# Side-chain replacements in a minibinder against a SWIM-type domain

The target was a SWIM-type domain-containing protein from Chloroflexota, and the sequence used may represent a single domain of it.

Target sequence: MDSGLIRKREKAKRYAEQRERIQVQTLQVKFDGDNNPHTVKYIDNAWQCDCDFFRTRQTCSHTMALEMIMEGCSWAG

Starting design, a 68-residue minibinder: MSAEELARAYEEAAELAERILERTGGKSKLVRAGYEALKEMAEKGEFTKEDEDFLMTFLIFLRAKLAQ

Backbone model:
Amino acid sequence: MDSGLIRKREKAKRYAEQRERIQVQTLQVKFDGDNNPHTVKYIDNAWQCDCDFFRTRQTCSHTMALEMIMEGCSWAG
Amino acid sequence: MSAEELARAYEEAAELAERILERTGGKSKLVRAGYEALKEMAEKGEFTKEDEDFLMTFLIFLRAKLAQ
């Protein structure tokens, strides 16, 4: 095994653990919900989701779940 | 869920949301939005099943943020 490759993998692992280095500026995902798939975005310093719950309350299980997944990261704005 | 359980969940969620918003200077956008939704539900004076599902989801989210 190449020692340079081992060092690169160790660095990547260290970076993956240093979430404070990460600021999400834009994000778009397809979220497979219980009933329908949804498009969830972070853009222009704001969350967006095409589900009905988000439309009325500007939050939903999809946006909350993504923020929990990205625990430790910051969000632009 | 019972009226008593619902009241306890609401009070906990409101308290945790206020704590997080104070710590972050109001910068937690999803916590702020959820807190406003809680206030609207309380002013409405009734909790639909959708409101109860939201409350429990929000409470889990808040607990996770405070465990960080």

The site on the target was largely helical. It combined nonpolar side chains, including Phe53, Met64, Met68 and the strand residue Trp47, with polar ones such as Arg57, Thr63, Glu67 and the loop residue Thr59. The binder faced this surface with its second and third helices.

Nothing here was measured experimentally; every structure and every outcome was a computed prediction. A script chose the replacements, and each mutant was made from and compared with the working design, meaning the highest-ranked sequence up to that point.

## F61I

Binder Phe61, in helix 3, rested against target Met64, Glu67 and Met68, and was replaced by isoleucine. The mutant ranked far lower than the starting design and could not be placed reliably on the target. Isoleucine is also hydrophobic, but it is smaller and branched, and probably could not reproduce the broad contact that an aromatic ring makes with methionines.

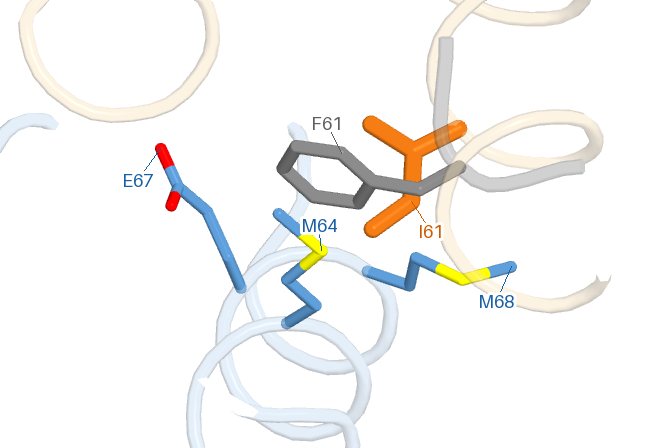
F61I beside target Met64, Glu67 and Met68, with the old side chain in gray, the new one in orange and target residues in blue. Dashes in these pictures mark polar contacts in a single prediction; the text follows the consensus of the predictions, so the two can differ.

## G34N

Asparagine replaced binder Gly34, a helix 2 residue that only grazed target Thr59. This was predicted to diminish binding greatly, and no trustworthy model of the complex emerged. Glycine lets a helix approach its partner closely, so there may have been no room for the added side chain.

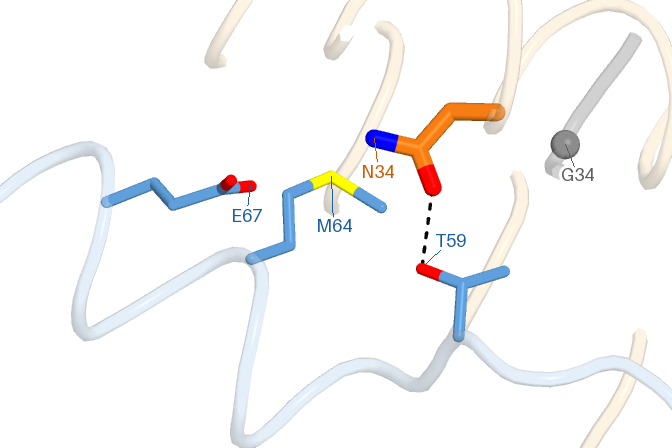
G34N with target Thr59, Met64 and Glu67.

## F58I and F61I

Two phenylalanines in binder helix 3 became isoleucines. Phe58 had touched target Met64, while Phe61 had touched Met64, Glu67 and Met68. The double mutant ranked far lower, with its position on the target uncertain. F61I alone had already caused a large drop, so this result said little about Phe58.

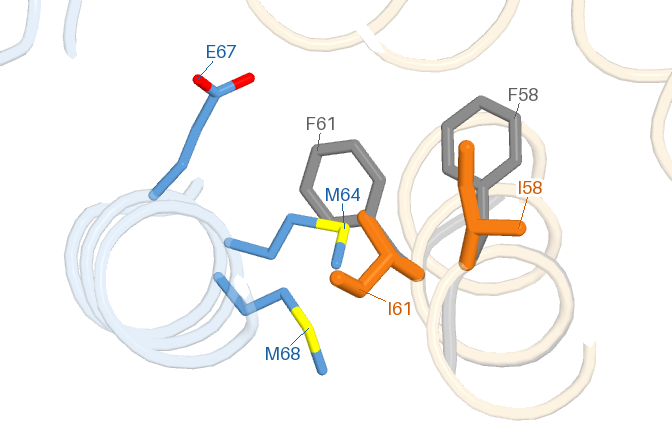
F58I and F61I, superimposed on the earlier design's pose, with target Met64, Glu67 and Met68.

## L30K

Binder Leu30, in helix 2, sat among target Trp47, Thr59, Thr63, Met64 and Glu67. Replacing it with lysine was predicted to diminish binding sharply. No dependable binding mode was found, even though Glu67 offered an opposite charge. A long, charged side chain may have been difficult to fit into this space and costly to remove from water.

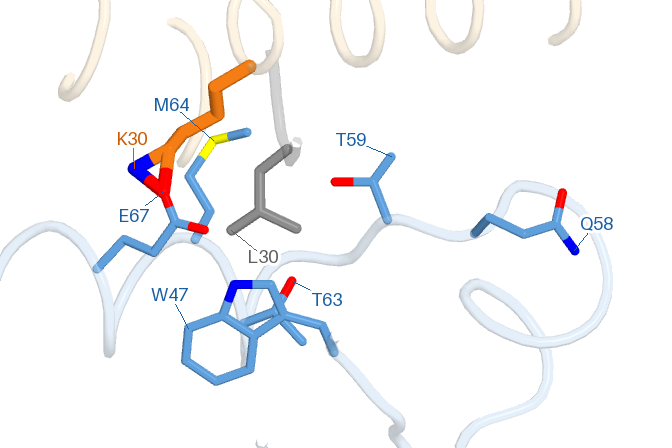
L30K amid target Trp47, Gln58, Thr59, Thr63, Met64 and Glu67.

## L30I and A33G

Isoleucine took the place of binder Leu30 in the same cluster around target Thr63, and glycine replaced binder Ala33, which had contacted target Gln58 and Thr59. The pair ranked far lower and gave no convincing complex, leaving the starting sequence as the working design. Isoleucine branches next to the backbone, while glycine removes a methyl contact and tends to destabilize helices. Either effect could have been responsible.

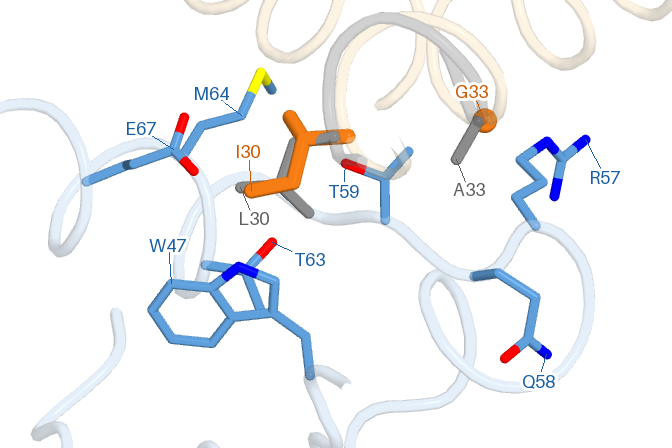
L30I and A33G with target Trp47, Arg57, Gln58, Thr59, Thr63, Met64 and Glu67.

## K29M and A37M

Methionine was introduced at two positions in binder helix 2. Lys29 had made only glancing contact with target Tyr42, Asn45, Ala76 and Gly77, and Ala37 had leaned on target Arg57. The mutant ranked higher and became the working design, so both replacements were carried forward.

Met29 lay against target Ala46, Trp47, Phe54 and Gln58, and Met37 reached target Phe53 as well as Arg57. Elsewhere, binder Glu40 gained a salt bridge to Arg57, binder Ala64 met target Met68, and binder Lys44 no longer held its positive charge near Arg57. The flexible, nonpolar methionines plausibly suited the target's aromatic rings, but the gain could not be assigned to either replacement alone.

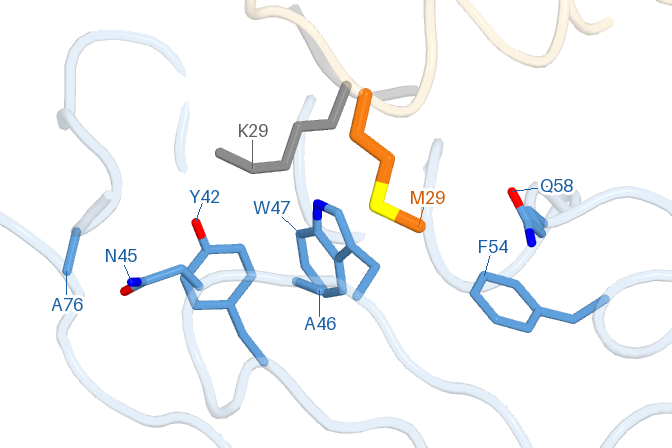
K29M with target Tyr42, Asn45, Ala46, Trp47, Phe54, Gln58 and Ala76.

## L30Y

Tyrosine was substituted for binder Leu30, whose neighbors included target Trp47, Thr63 and Met64. This mutant ranked far below the new working design, and its placement on the target was unresolved. The large, rigid ring was probably more than the space could hold.

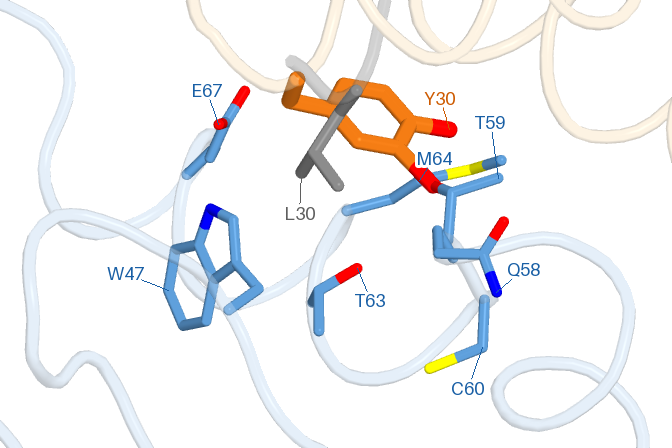
L30Y among target Trp47, Gln58, Thr59, Cys60, Thr63, Met64 and Glu67.

## F54R and I60Y

In binder helix 3, arginine replaced Phe54, which had contacted target Phe53, Thr59 and Met64, and tyrosine replaced Ile60, which had just brushed target Met68. Together they were predicted to diminish binding severely, and no reliable interface was obtained. Arginine may have been unwelcome in a largely nonpolar contact near the target's own Arg57, although the bulk of the tyrosine could also have contributed.

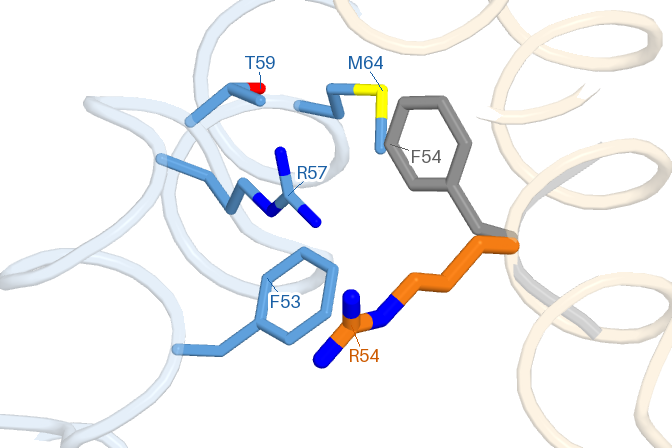
F54R, overlaid on the earlier design's pose, with target Phe53, Arg57, Thr59 and Met64.

## E40Q

Binder Glu40, the helix 2 residue that formed a salt bridge with target Arg57, was changed to neutral glutamine. The ranking hardly moved, and Glu40 was retained. Gln40 made no persistent contact with the target, which suggested that the salt bridge had contributed little. This is common for ion pairs that must compete with surrounding water.

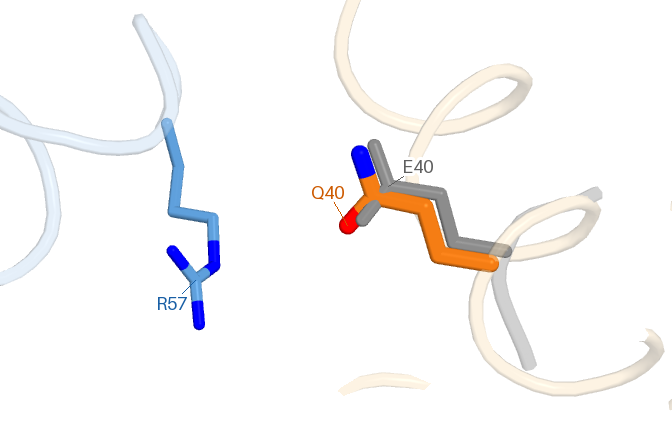
E40Q and target Arg57.

## F54M and Q68N

Binder Phe54, in contact with target Phe53, Thr59 and Met64, became methionine. The binder's terminal Gln68, which touched target Glu71, became asparagine. Predicted binding was essentially unchanged, and neither replacement was kept.

Met54 contacted target Phe53 and Cys60, and Asn68 still reached Glu71. Binder Phe58 picked up a contact with target Met64, while binder Met29 lost its contact with target Gln58. Methionine apparently supplied enough nonpolar surface to stand in for the ring.

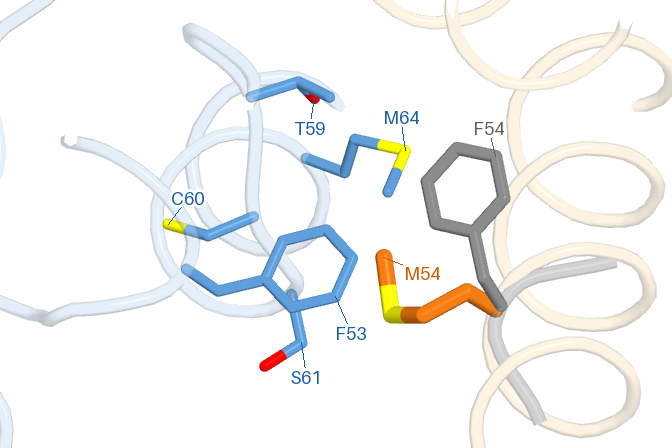
F54M with target Phe53, Thr59, Cys60, Ser61 and Met64.

## M37T

Threonine replaced binder Met37, which had spanned target Phe53 and Arg57 from helix 2. The mutant ranked about level with the working design, which kept its methionine. Thr37 touched only Arg57, and binder Met29 again lost contact with target Gln58. The reach from position 37 to Phe53 therefore seemed dispensable.

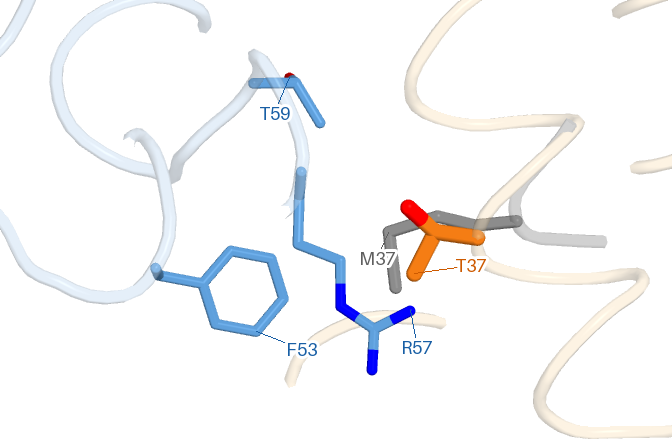
M37T near target Phe53, Arg57 and Thr59.

## L30I and E50N

Binder Leu30, lodged among target Trp47, Thr59, Thr63, Met64 and Glu67, became isoleucine. Binder Glu50, in helix 3 against target Phe53, became asparagine. The result ranked far lower and lacked a well-defined bound arrangement. Both mutants containing Ile30 had now fallen steeply, hinting that branching beside the backbone fitted poorly there, but neither had tested it in isolation.

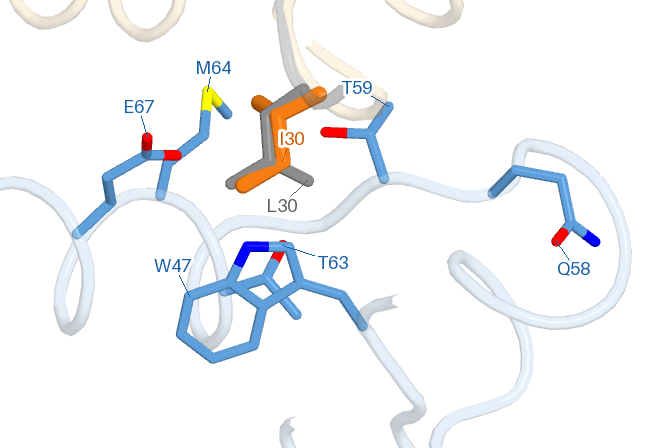
L30I with target Trp47, Gln58, Thr59, Thr63, Met64 and Glu67.

## M29P and F54M

Proline replaced binder Met29, which had lain against target Ala46, Trp47, Phe54 and Gln58. Methionine replaced the binder's own Phe54, next to target Phe53, Thr59 and Met64. There was no appreciable change in rank, and the working design stood.

Pro29 had no lasting target contact, and Met54 retained only Phe53. The contacts did not explain why these losses cost so little. Proline is often tolerated near the start of a helix, which may have helped at position 29.

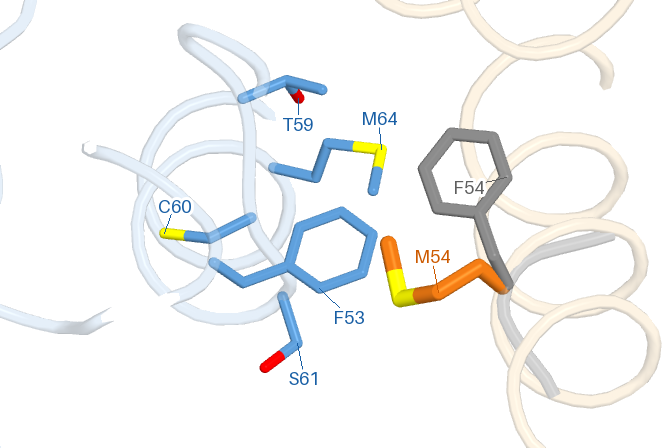
F54M alongside target Phe53, Thr59, Cys60, Ser61 and Met64.

## F61L

Leucine was tried in place of binder Phe61, the ring covering target Met64, Glu67 and Met68. It was predicted to diminish binding greatly, and the complex could not be modelled with confidence. Leucine suits helices better than isoleucine does, yet it too fell far short. That pointed to the size or flat face of the ring as the likely requirement.

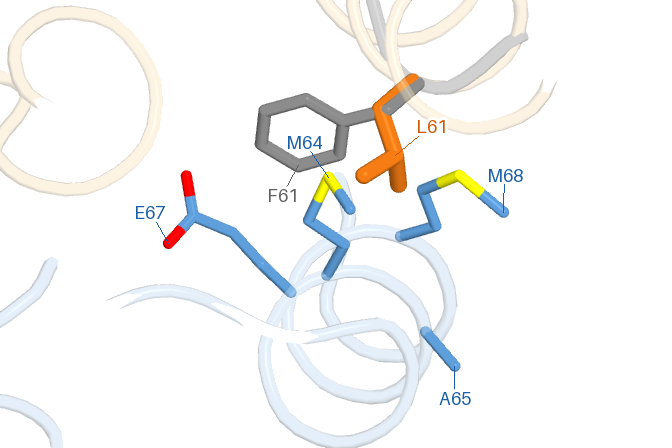
F61L, placed on the earlier design's pose, with target Met64, Ala65, Glu67 and Met68.

## F61I and K65A

Binder Phe61, over target Met64, Glu67 and Met68, was changed to isoleucine. One helical turn away, alanine replaced binder Lys65, a salt-bridge partner of Glu67. The mutant ranked far lower and yielded no credible docked structure. Losing the ring was probably sufficient to explain this, so the value of the salt bridge remained unknown.

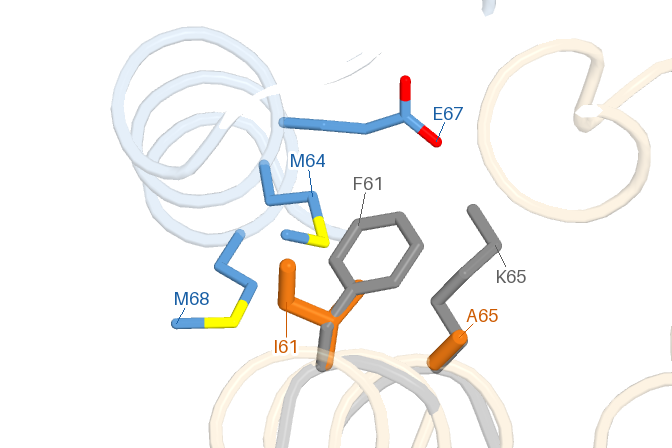
F61I and K65A, superimposed on the earlier design's pose, with target Met64, Glu67 and Met68.

## L30N

Asparagine replaced binder Leu30, which had been surrounded by target Trp47, Thr59, Thr63, Met64 and Glu67. The replacement was predicted to boost binding, and the mutant became the working design.

Asn30 formed hydrogen bonds with target Thr59, Thr63 and Glu67 and with the backbone of Thr63, while staying in close contact with Thr63 and Met64. In the adjoining binder loop, Lys27 gained hydrogen bonds to the backbone of target Trp75 and Gly77, and Ser28 hydrogen-bonded to Glu67. Asparagine is close to leucine in outline and branches at the same carbon, unlike lysine, isoleucine or the much bulkier ring of tyrosine. It probably preserved the fit while satisfying polar groups that leucine could only cover.

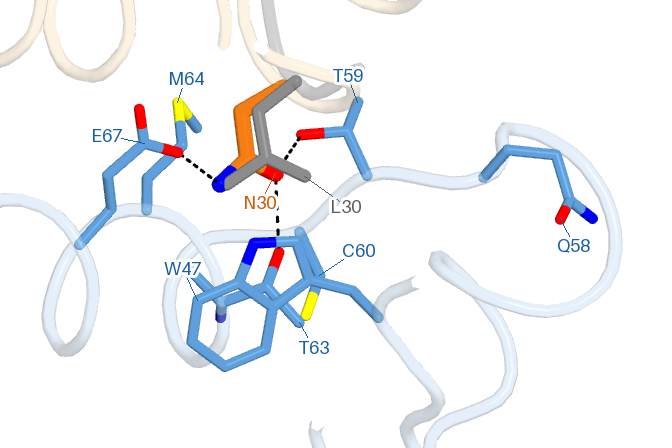
L30N with target Trp47, Gln58, Thr59, Cys60, Thr63, Met64 and Glu67.

## K29M, L30N and A37M together

The best design overall carried K29M, L30N and A37M. It ranked far higher than the starting design, and its interface was predicted with confidence.

Final sequence: MSAEELARAYEEAAELAERILERTGGKSMNVRAGYEMLKEMAEKGEFTKEDEDFLMTFLIFLRAKLAQ

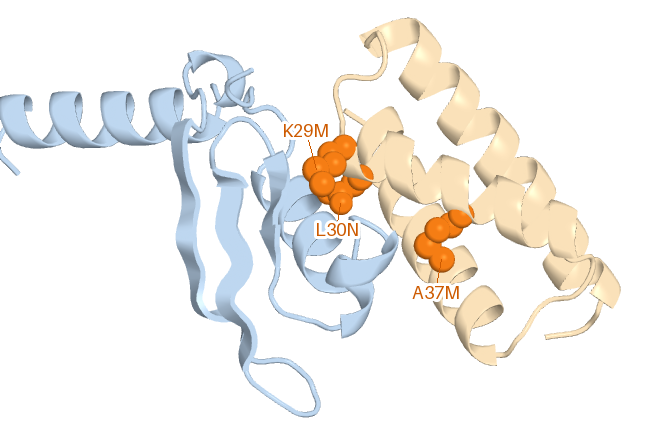
The whole final complex, with the target in pale blue, the binder in pale orange and the side chains changed by K29M, L30N and A37M as orange spheres.

## What the predictions favored

Binder positions 30 and 61 emerged most clearly as anchors of the interface. At 30, the predictions favored a compact, neutral amide able to hydrogen-bond with target Thr59, Thr63 and Glu67, with leucine the next best option. At 61, they favored an aromatic ring against target Met64 and Met68. Glycine was preferred at 34, although asparagine was the only alternative tried.

Other binder positions were more forgiving. Methionines at 29 and 37 were favored as a pair beside the target's aromatic residues, yet mutants with proline at 29 or threonine at 37 ranked similarly. Position 54 accepted phenylalanine or methionine against target Phe53, and position 40 did not need its charge.

The predictions argued against lysine or tyrosine at binder position 30, asparagine at 34, and leucine or isoleucine at 61. Isoleucine at 30 and arginine at 54 were also suspect, though they appeared only alongside other replacements. Overall, the modelled target favored a binder that covered its methionines with a ring and met its threonines with a small, closely fitting polar side chain.